# Minibinder design against peptidyl-prolyl cis-trans isomerase

The target is a peptidyl-prolyl cis-trans isomerase.

Target sequence: MKNPIVTIEMENSKLIEIELYPDTAPNTVNNFISLVKKGFYNGTIFHRIIPGFMIQGGDPEGTGMGGPGYSIKGEFSANNFENNLKHEKGVISMARTMAPNSAGSQFFIMTDNAPHLDGQYAAFGKVVEGIEAVDEIVAQERDYNDKPYEDQKMKNVTVDTFGKEYDEPQKTND

Starting binder: MDREVARELRKLRREFLKELFEELISNPNKDPEDIREEYMERFEEALEEFREEHPDEFGDEIFEEIIDFFKKYIYNGRLIHP

Computed backbone of the complex, before any changes:
Amino acid sequence: MKNPIVTIEMENSKLIEIELYPDTAPNTVNNFISLVKKGFYNGTIFHRIIPGFMIQGGDPEGTGMGGPGYSIKGEFSANNFENNLKHEKGVISMARTMAPNSAGSQFFIMTDNAPHLDGQYAAFGKVVEGIEAVDEIVAQERDYNDKPYEDQKMKNVTVDTFGKEYDEPQKTND
Amino acid sequence: MDREVARELRKLRREFLKELFEELISNPNKDPEDIREEYMERFEEALEEFREEHPDEFGDEIFEEIIDFFKKYIYNGRLIHP
């Protein structure tokens, strides 16, 4: 059984390929695939970058406060959901507010190891190709909000599920 | 804004958000709105002091934008701390 591969094409034509782990975070993966298939991430940016840490994106507003209009349950250990995927370089995980069941569309990709995040955020995949493009993004100059002065735009985001069907996500009440 | 000033401002804001997060998770029996209000007041005071140290870098409009952004972020922001 082959795991899904998401491809992010940056506006500068560089590619980031990410393997998703349905067995690790099943509803999180369903949600990400659903959003990708709808074209939700096309034209969005990495609005927050921290060298030595991560790049964060997937907000249609580009501010860090937006999302898809719904939330999903936090699939991580501190929220009583076993998820043993560690936040090592290349791992993709869901951003959230301080509330555990508040993830929507925003995600982050690790550019270095951050073990303090383990069990606190729903890690759900890992970069399998193009980590150098991630490193290039995190090295950009940024303003006081950690937002790149030049937009780091995801021109096109696609997914190959290799013929497997993935459910629409289960959503929480807001 | 000068790059060094922006770096120091990012550091200040990050420290306040980190402390707020730690306070919220360490005190589940306290009203989280009271904690947020305390940190809003403290952040505003710290930002005013920071502005006094960098008078050429931001006036009232930028100051108000920073405060408004901080307020929106503590309620709705998706922020991961290093």

All structures here are modelled, and all effects on binding are predicted from those models rather than measured.

## The C-terminal loop and helices 1 and 3

The first variant is G77S. In the binder's C-terminal loop, G77 only grazes target G64, M65, R96 and T97. Per the model, G77S probably impairs recognition of the target severely, and no reliable bound structure emerges. The loop may need glycine's small size or backbone freedom here.

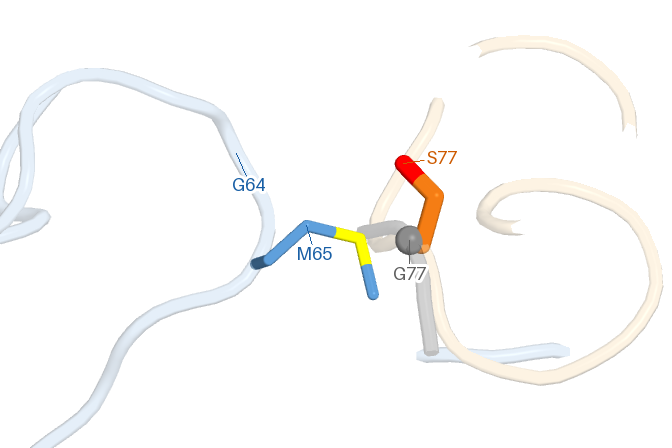
G77S beside target G64 and M65, with the old side chain in gray, the new one in orange and target residues in blue. The close-ups each come from a single predicted structure, whose polar contacts are dashed; the discussion ignores those that don't recur across predictions.

R10M+L20I changes helix 1. Binder R10 forms a salt bridge with target D146, hydrogen-bonds to the backbone of R142 and D143, and lies against Y144, while binder L20 rests on target M98. If these substitutions were made, binding would probably be badly compromised. The model cannot place the variant with confidence. Methionine lacks arginine's charge and hydrogen-bond donors, a plausible cause, though L20I may contribute.

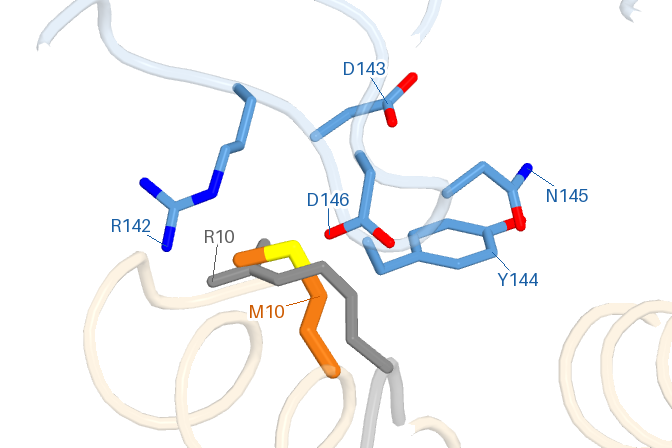
R10M with target R142, D143, Y144, N145 and D146.

F69D replaces a helix 3 phenylalanine that lies against target M65 and N145. What it produces is tighter predicted binding, and this variant becomes the baseline. D69 hydrogen-bonds to target Y144 and N145, whose polar groups apparently suit a carboxylate better than a nonpolar ring. The gain comes despite binder A6 and L20 losing their packing on target Y144 and M98, respectively.

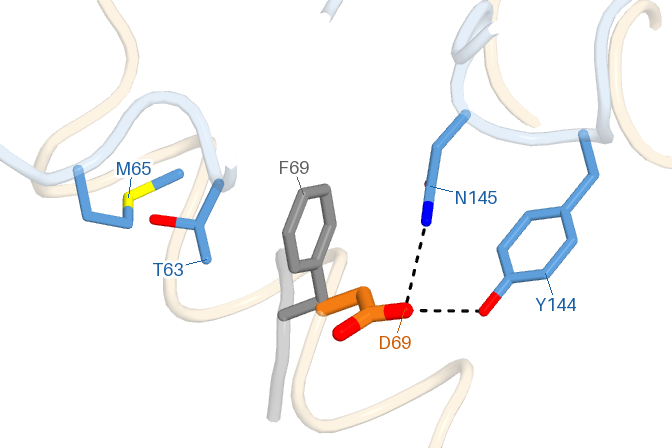
F69D with target T63, M65, Y144 and N145.

L79Y alters the loop where binder L79 shares a backbone hydrogen bond with target R96. If it is introduced, binding is expected to weaken sharply. The model finds no dependable binding mode. Tyrosine's bulk or its hydroxyl may be hard to accommodate in this version of the loop.

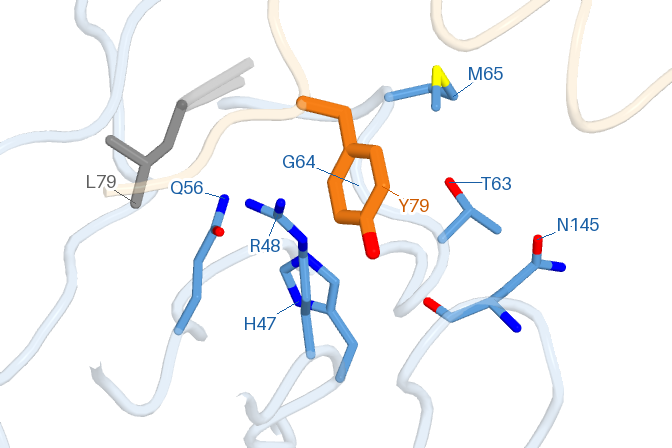
L79Y laid onto the earlier design's pose, with target R48, Q56, G64, M65 and N145.

R3Q+L79Y repeats that substitution and also replaces R3 in helix 1, which forms a salt bridge with target E141 and leans on Y149. Per the model, the pair probably impairs recognition greatly. Placement is again uncertain. Glutamine cannot form the salt bridge, but L79Y is damaging enough alone that little can be learned about R3Q.

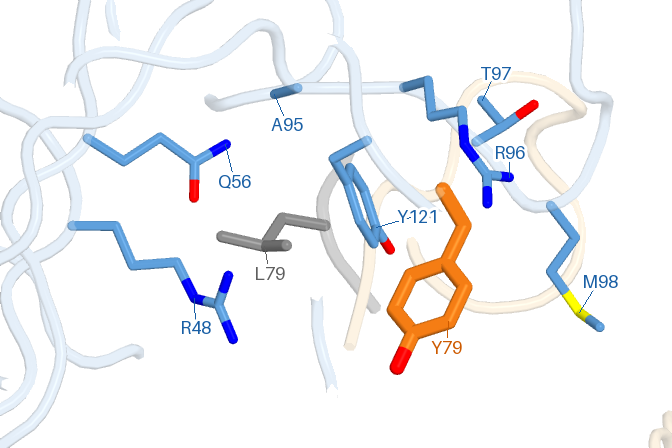
L79Y laid onto the earlier design's pose, with target R48, R96, T97, M98 and Y121.

R78D+L79F changes adjacent loop residues. Binder R78 lies along target A95, R96, T97 and Q106, with its backbone bonded to Q56, and L79 has its backbone bond to target R96. If both changes were made, binding would probably be heavily compromised. No credible complex is obtained. Aspartate reverses the charge at position 78 and may be costly to bury against this surface, though this variant cannot separate the substitutions.

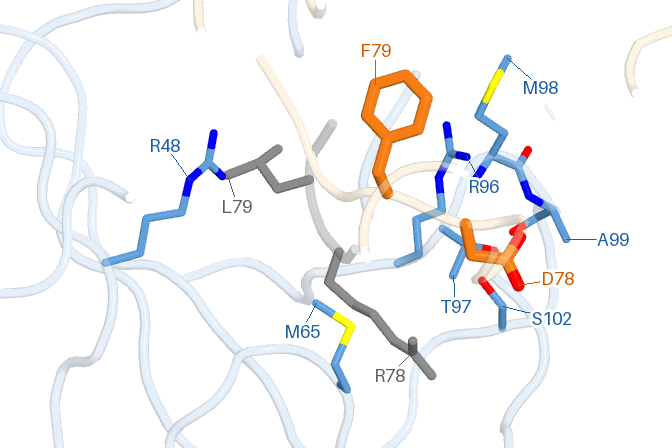
R78D+L79F laid onto the earlier design's pose, with target R48, M65, R96, T97 and M98.

R36K+R78I replaces the same loop arginine along with R36 in helix 2, which just brushes target M98. What this produces is weaker predicted binding. K36 makes no lasting contact. I78 still sits on target A95 and R96, but the contacts with Q56, T97 and Q106 are gone. A purely nonpolar side chain may be a poor match for the nearby glutamines, although R36K could share the blame.

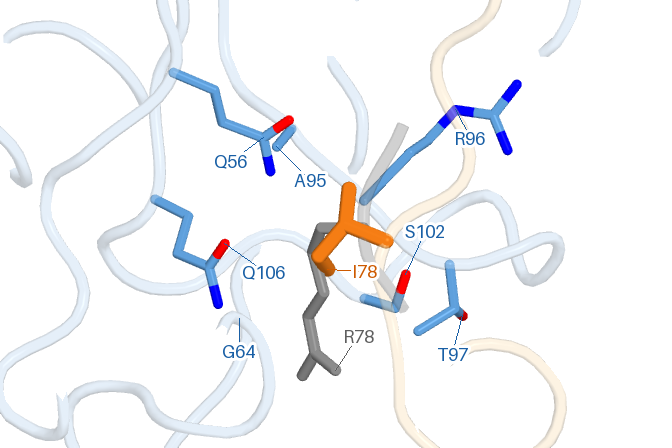
R78I with target Q56, A95, R96, T97 and Q106.

R10L+F21N returns to helix 1, where R10 engages the target stretch from R142 to D146 and F21 rests on target M98. If the pair is introduced, binding is predicted to weaken greatly. The bound arrangement becomes uncertain. As with R10M, losing arginine's polar bonds is a reasonable explanation, but making a hydrophobic contact residue polar at position 21 could also matter.

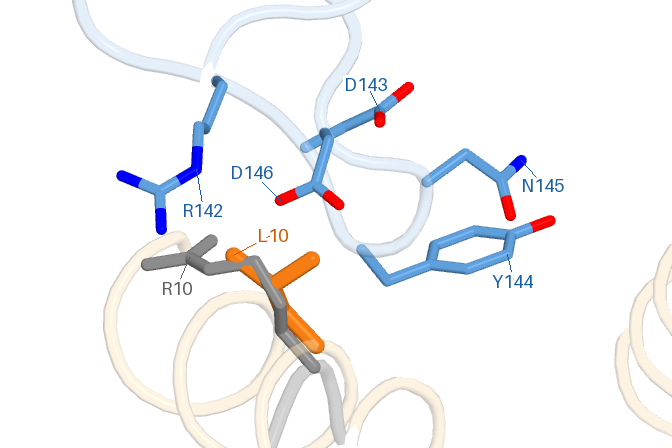
R10L with target R142, D143, Y144, N145 and D146.

N76V sits at the end of helix 3, where the asparagine lightly touches target G64, M65 and T97. Per the model, it probably impairs recognition severely, leaving no trustworthy docked structure. Such light contacts do not explain the result. Asparagine often suits helix ends and turns, so the branched valine may disturb the entry into the loop.

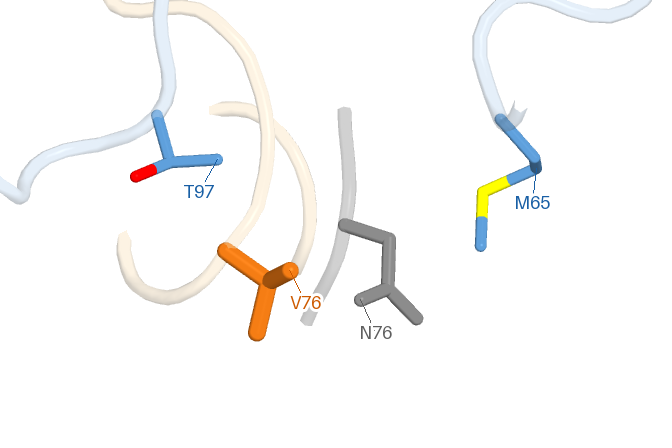
N76V with target M65 and T97.

R78T+L79F again replaces the loop residues whose backbones bond to target Q56 and R96. If these substitutions were made, binding would probably be improved, and the variant becomes the baseline. T78 hydrogen-bonds to target Q56 and stays against A95 and R96. F79 keeps the backbone bond to R96, adds one to target Y121, and lays its ring on M98.

This variant differs from R78D+L79F only at position 78, so threonine is clearly preferred to aspartate there. It likely fits because it is compact and neutral and offers both a hydroxyl and a methyl group. How the gain over the previous baseline divides between T78 and F79 is unknown.

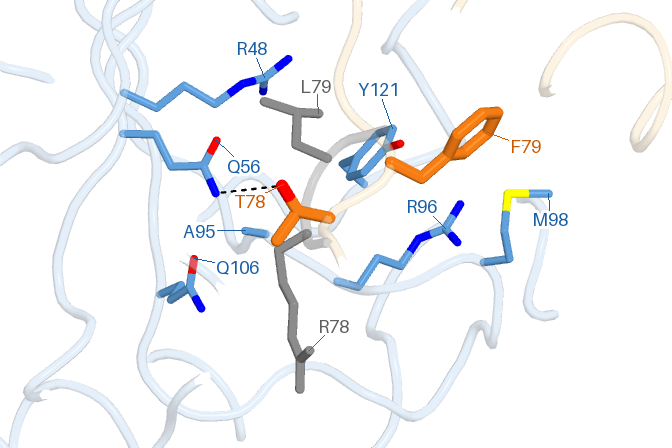
R78T+L79F with target Q56, A95, R96, M98 and Y121.

## Around target D146 and the binder's C-terminus

R14N+E65K changes helices 1 and 3. Binder R14 forms a salt bridge with target D146 but sits close to the like charge of target R142, and binder E65 grazes target Y144. What the pair produces is tighter predicted binding, making it the new baseline.

N14 hydrogen-bonds to D146, while K65 still only grazes Y144. Binder R7 and R13 gain salt bridges to target E141 and D146, respectively. Binder F79 gains contact with target T97, and F21 leaves target M98. Asparagine may relieve repulsion from R142, and lysine may complement the acidic residues in this region, but neither is tested alone.

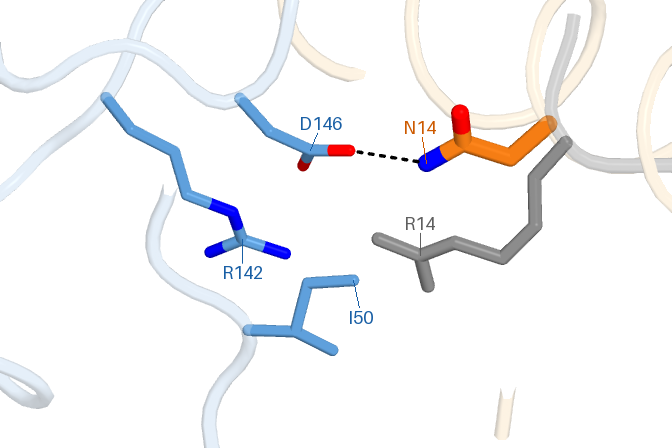
R14N with target I50, R142 and D146.

K65E+P82Y restores glutamate at binder position 65, at the edge of target Y144, and replaces the terminal proline that rests on target I50 and F53. If both are introduced, binding is expected to weaken. E65 remains peripheral and Y82 meets the same residues as proline. However, binder I80 and H81 lose their hydrogen bonds to target R48, and contact with target Y121 passes from I80 to H81. The larger ring may displace the tail, though the charge reversal could also count.

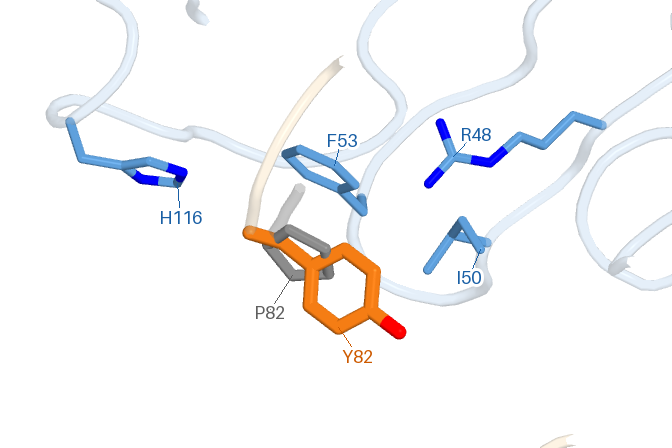
P82Y with target R48, I50, F53 and H116.

## Helix 1 and the loop near target R48 and M98

R3K+G77S replaces binder R3, which pairs with target E141 and packs against it and Y149, and G77, which skims target G64, M65 and T97. Per the model, the combination probably impairs recognition markedly. K3 keeps the salt bridge but not the packing, and S77 gains a backbone hydrogen bond to target T97. Binder R7 loses its bridge to E141, and R10 packs less extensively. G77S was also unfavorable alone, so the new bond may come at the price of a strained loop.

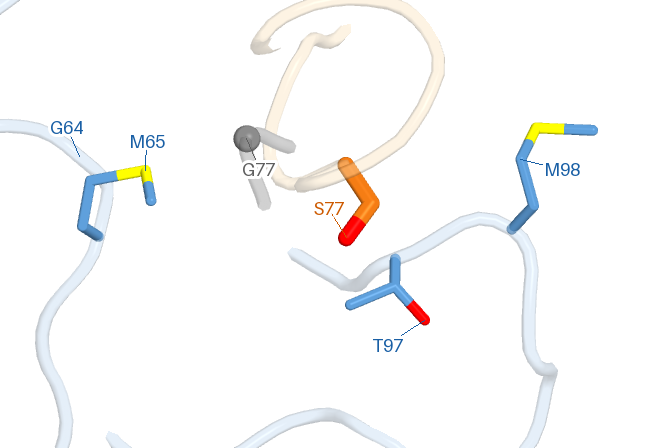
G77S with target G64, M65, T97 and M98.

K18R changes a helix 1 lysine that has no persistent contact with the target. If it were made, binding would probably be about the same, and the baseline stays. R18 is equally unengaged, as fits a conservative change outside the interface. Binder R7 loses its bridge to target E141, suggesting that this contact is dispensable.

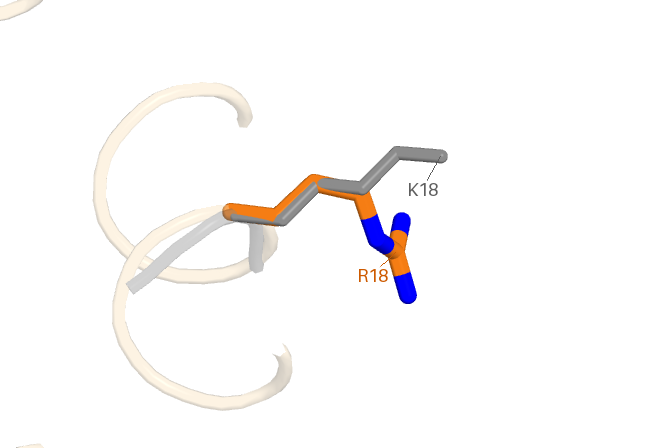
K18R, with no target residue close enough to be drawn.

R3H+H81D changes both ends of the binder. R3 engages target E141 and Y149, while H81 hydrogen-bonds to target R48 and, through its backbone, to H116. What the pair produces is much weaker predicted binding. H3 keeps Y149 but loses the salt bridge, unsurprisingly for a shorter, mostly neutral side chain. D81 retains only the bond to H116 and, despite its opposite charge, does not pair with R48. Binder R13 also loses its bridge to target D146. Either substitution could be responsible.

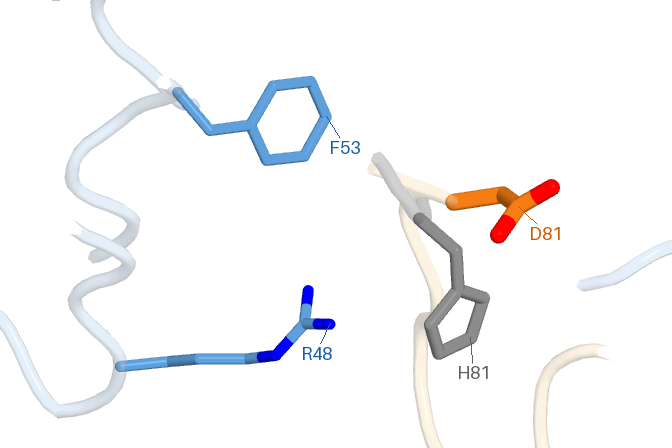
H81D with target R48 and F53.

R36K+F79H replaces binder R36, on the fringe of target M98, and F79, which covers target T97 and M98 and has backbone bonds to R96 and Y121. If these are introduced, binding is predicted to weaken sharply. K36 has no stable contact, H79 only brushes R96, and binder R13 lets go of target N145. A smaller, more polar ring probably seats poorly on the methionine, though R36K is not cleared.

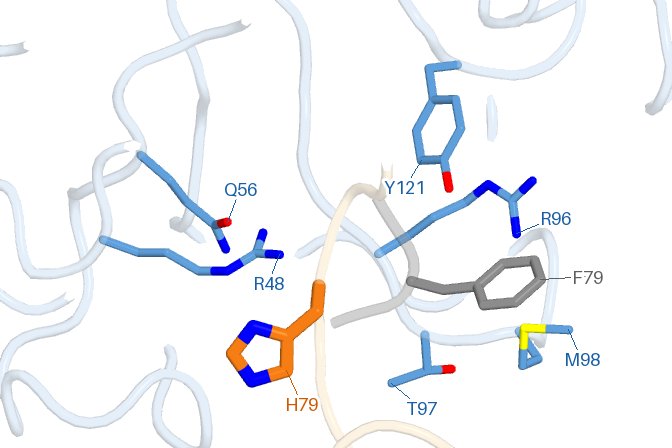
F79H with target R96, T97, M98 and Y121.

## Around target Y144 and Y149

R3N+I66F replaces binder R3, with its contacts to target E141 and Y149, and I66 in helix 3, which rests on target Y144. Per the model, the pair probably impairs recognition severely. N3 no longer holds the target, while F66 stays on Y144. Binder K65 gains a hydrogen bond to Y144, but L9 loses that tyrosine and R10 loses its bond to the target R142 backbone. Both the missing charge and the bulkier ring could unsettle helix 1.

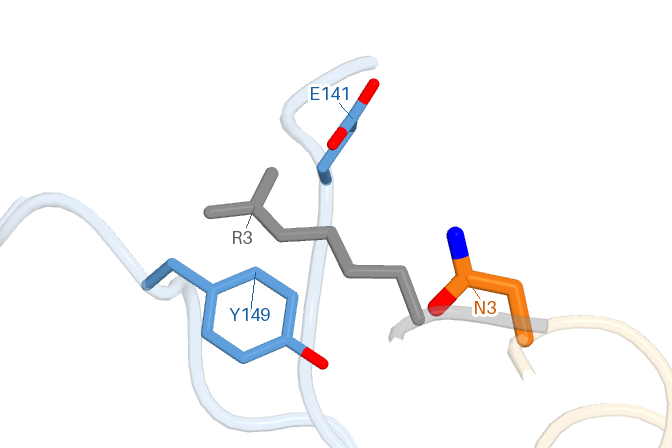
R3N with target E141 and Y149.

A6I enlarges a helix 1 alanine that lightly touches target Y144 and Y149. If it were made, binding would probably be badly compromised. I6 does pack against Y144, but binder R3 leaves target Y149, R7 loses target E141, and R10 loses its bond to the target R142 backbone. The extra bulk seems to shift the helix, costing more than the added contact returns.

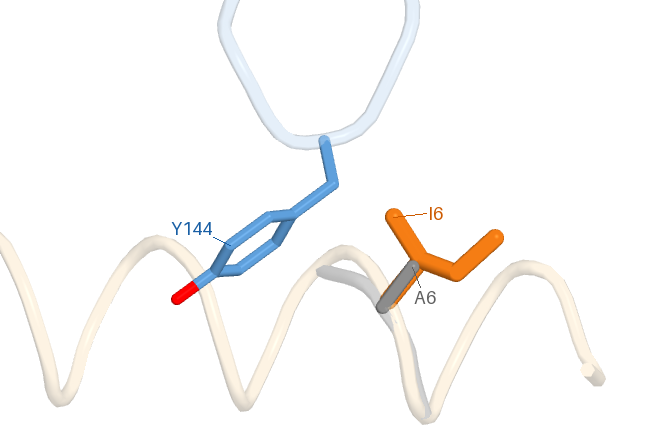
A6I beside target Y144, with the old binder laid onto the new pose.

## The resulting interface

The best design carries R14N+E65K+F69D+R78T+L79F. Its modelled interface is confident, and it is predicted to bind far better than the starting binder.

Final binder: MDREVARELRKLRNEFLKELFEELISNPNKDPEDIREEYMERFEEALEEFREEHPDEFGDEIFEKIIDDFKKYIYNGTFIHP

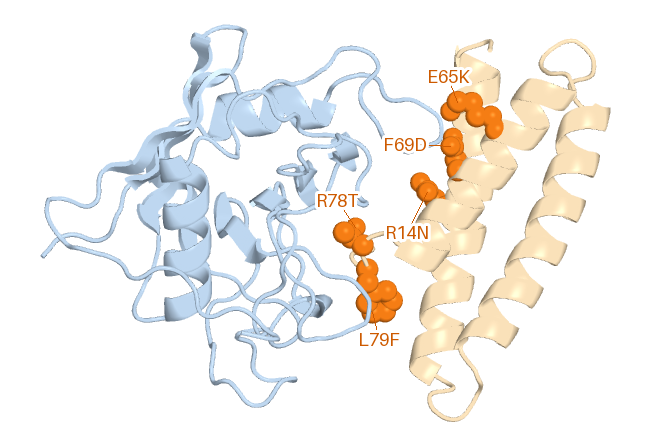
The whole final complex, with the target in pale blue, the binder in pale orange and side chains that differ from the start as orange spheres.

## What the target wants

In the binder's C-terminal loop, the predictions favor a small, neutral hydrogen-bonding residue at 78, threonine against target Q56, together with phenylalanine at 79 over target T97 and M98. Binder I80, never varied, supplies hydrophobic contact with target F53, A95, F108 and Y121. The predictions also favor keeping H81 beside target R48, P82 on target I50 and F53, and N76 and G77 leading into the loop.

Along the target stretch from E141 to Y149, they favor arginines at binder positions 3 and 10 facing E141 and D146, although neither was changed alone. Binder R13 and N14 also engage D146, with neutral N14 favored in combination with K65. Target Y144 is best served by binder L9 and I66, a small residue at 6, and aspartate at 69, which also bonds to target N145.

The predictions argue most directly against serine at binder position 77, valine at 76, isoleucine at 6 and aspartate at 78, and against tyrosine at 79, tested only alongside R78. With less certainty, they disfavor isoleucine at 78, histidine at 79, aspartate at 81 and extra bulk at 66 or 82.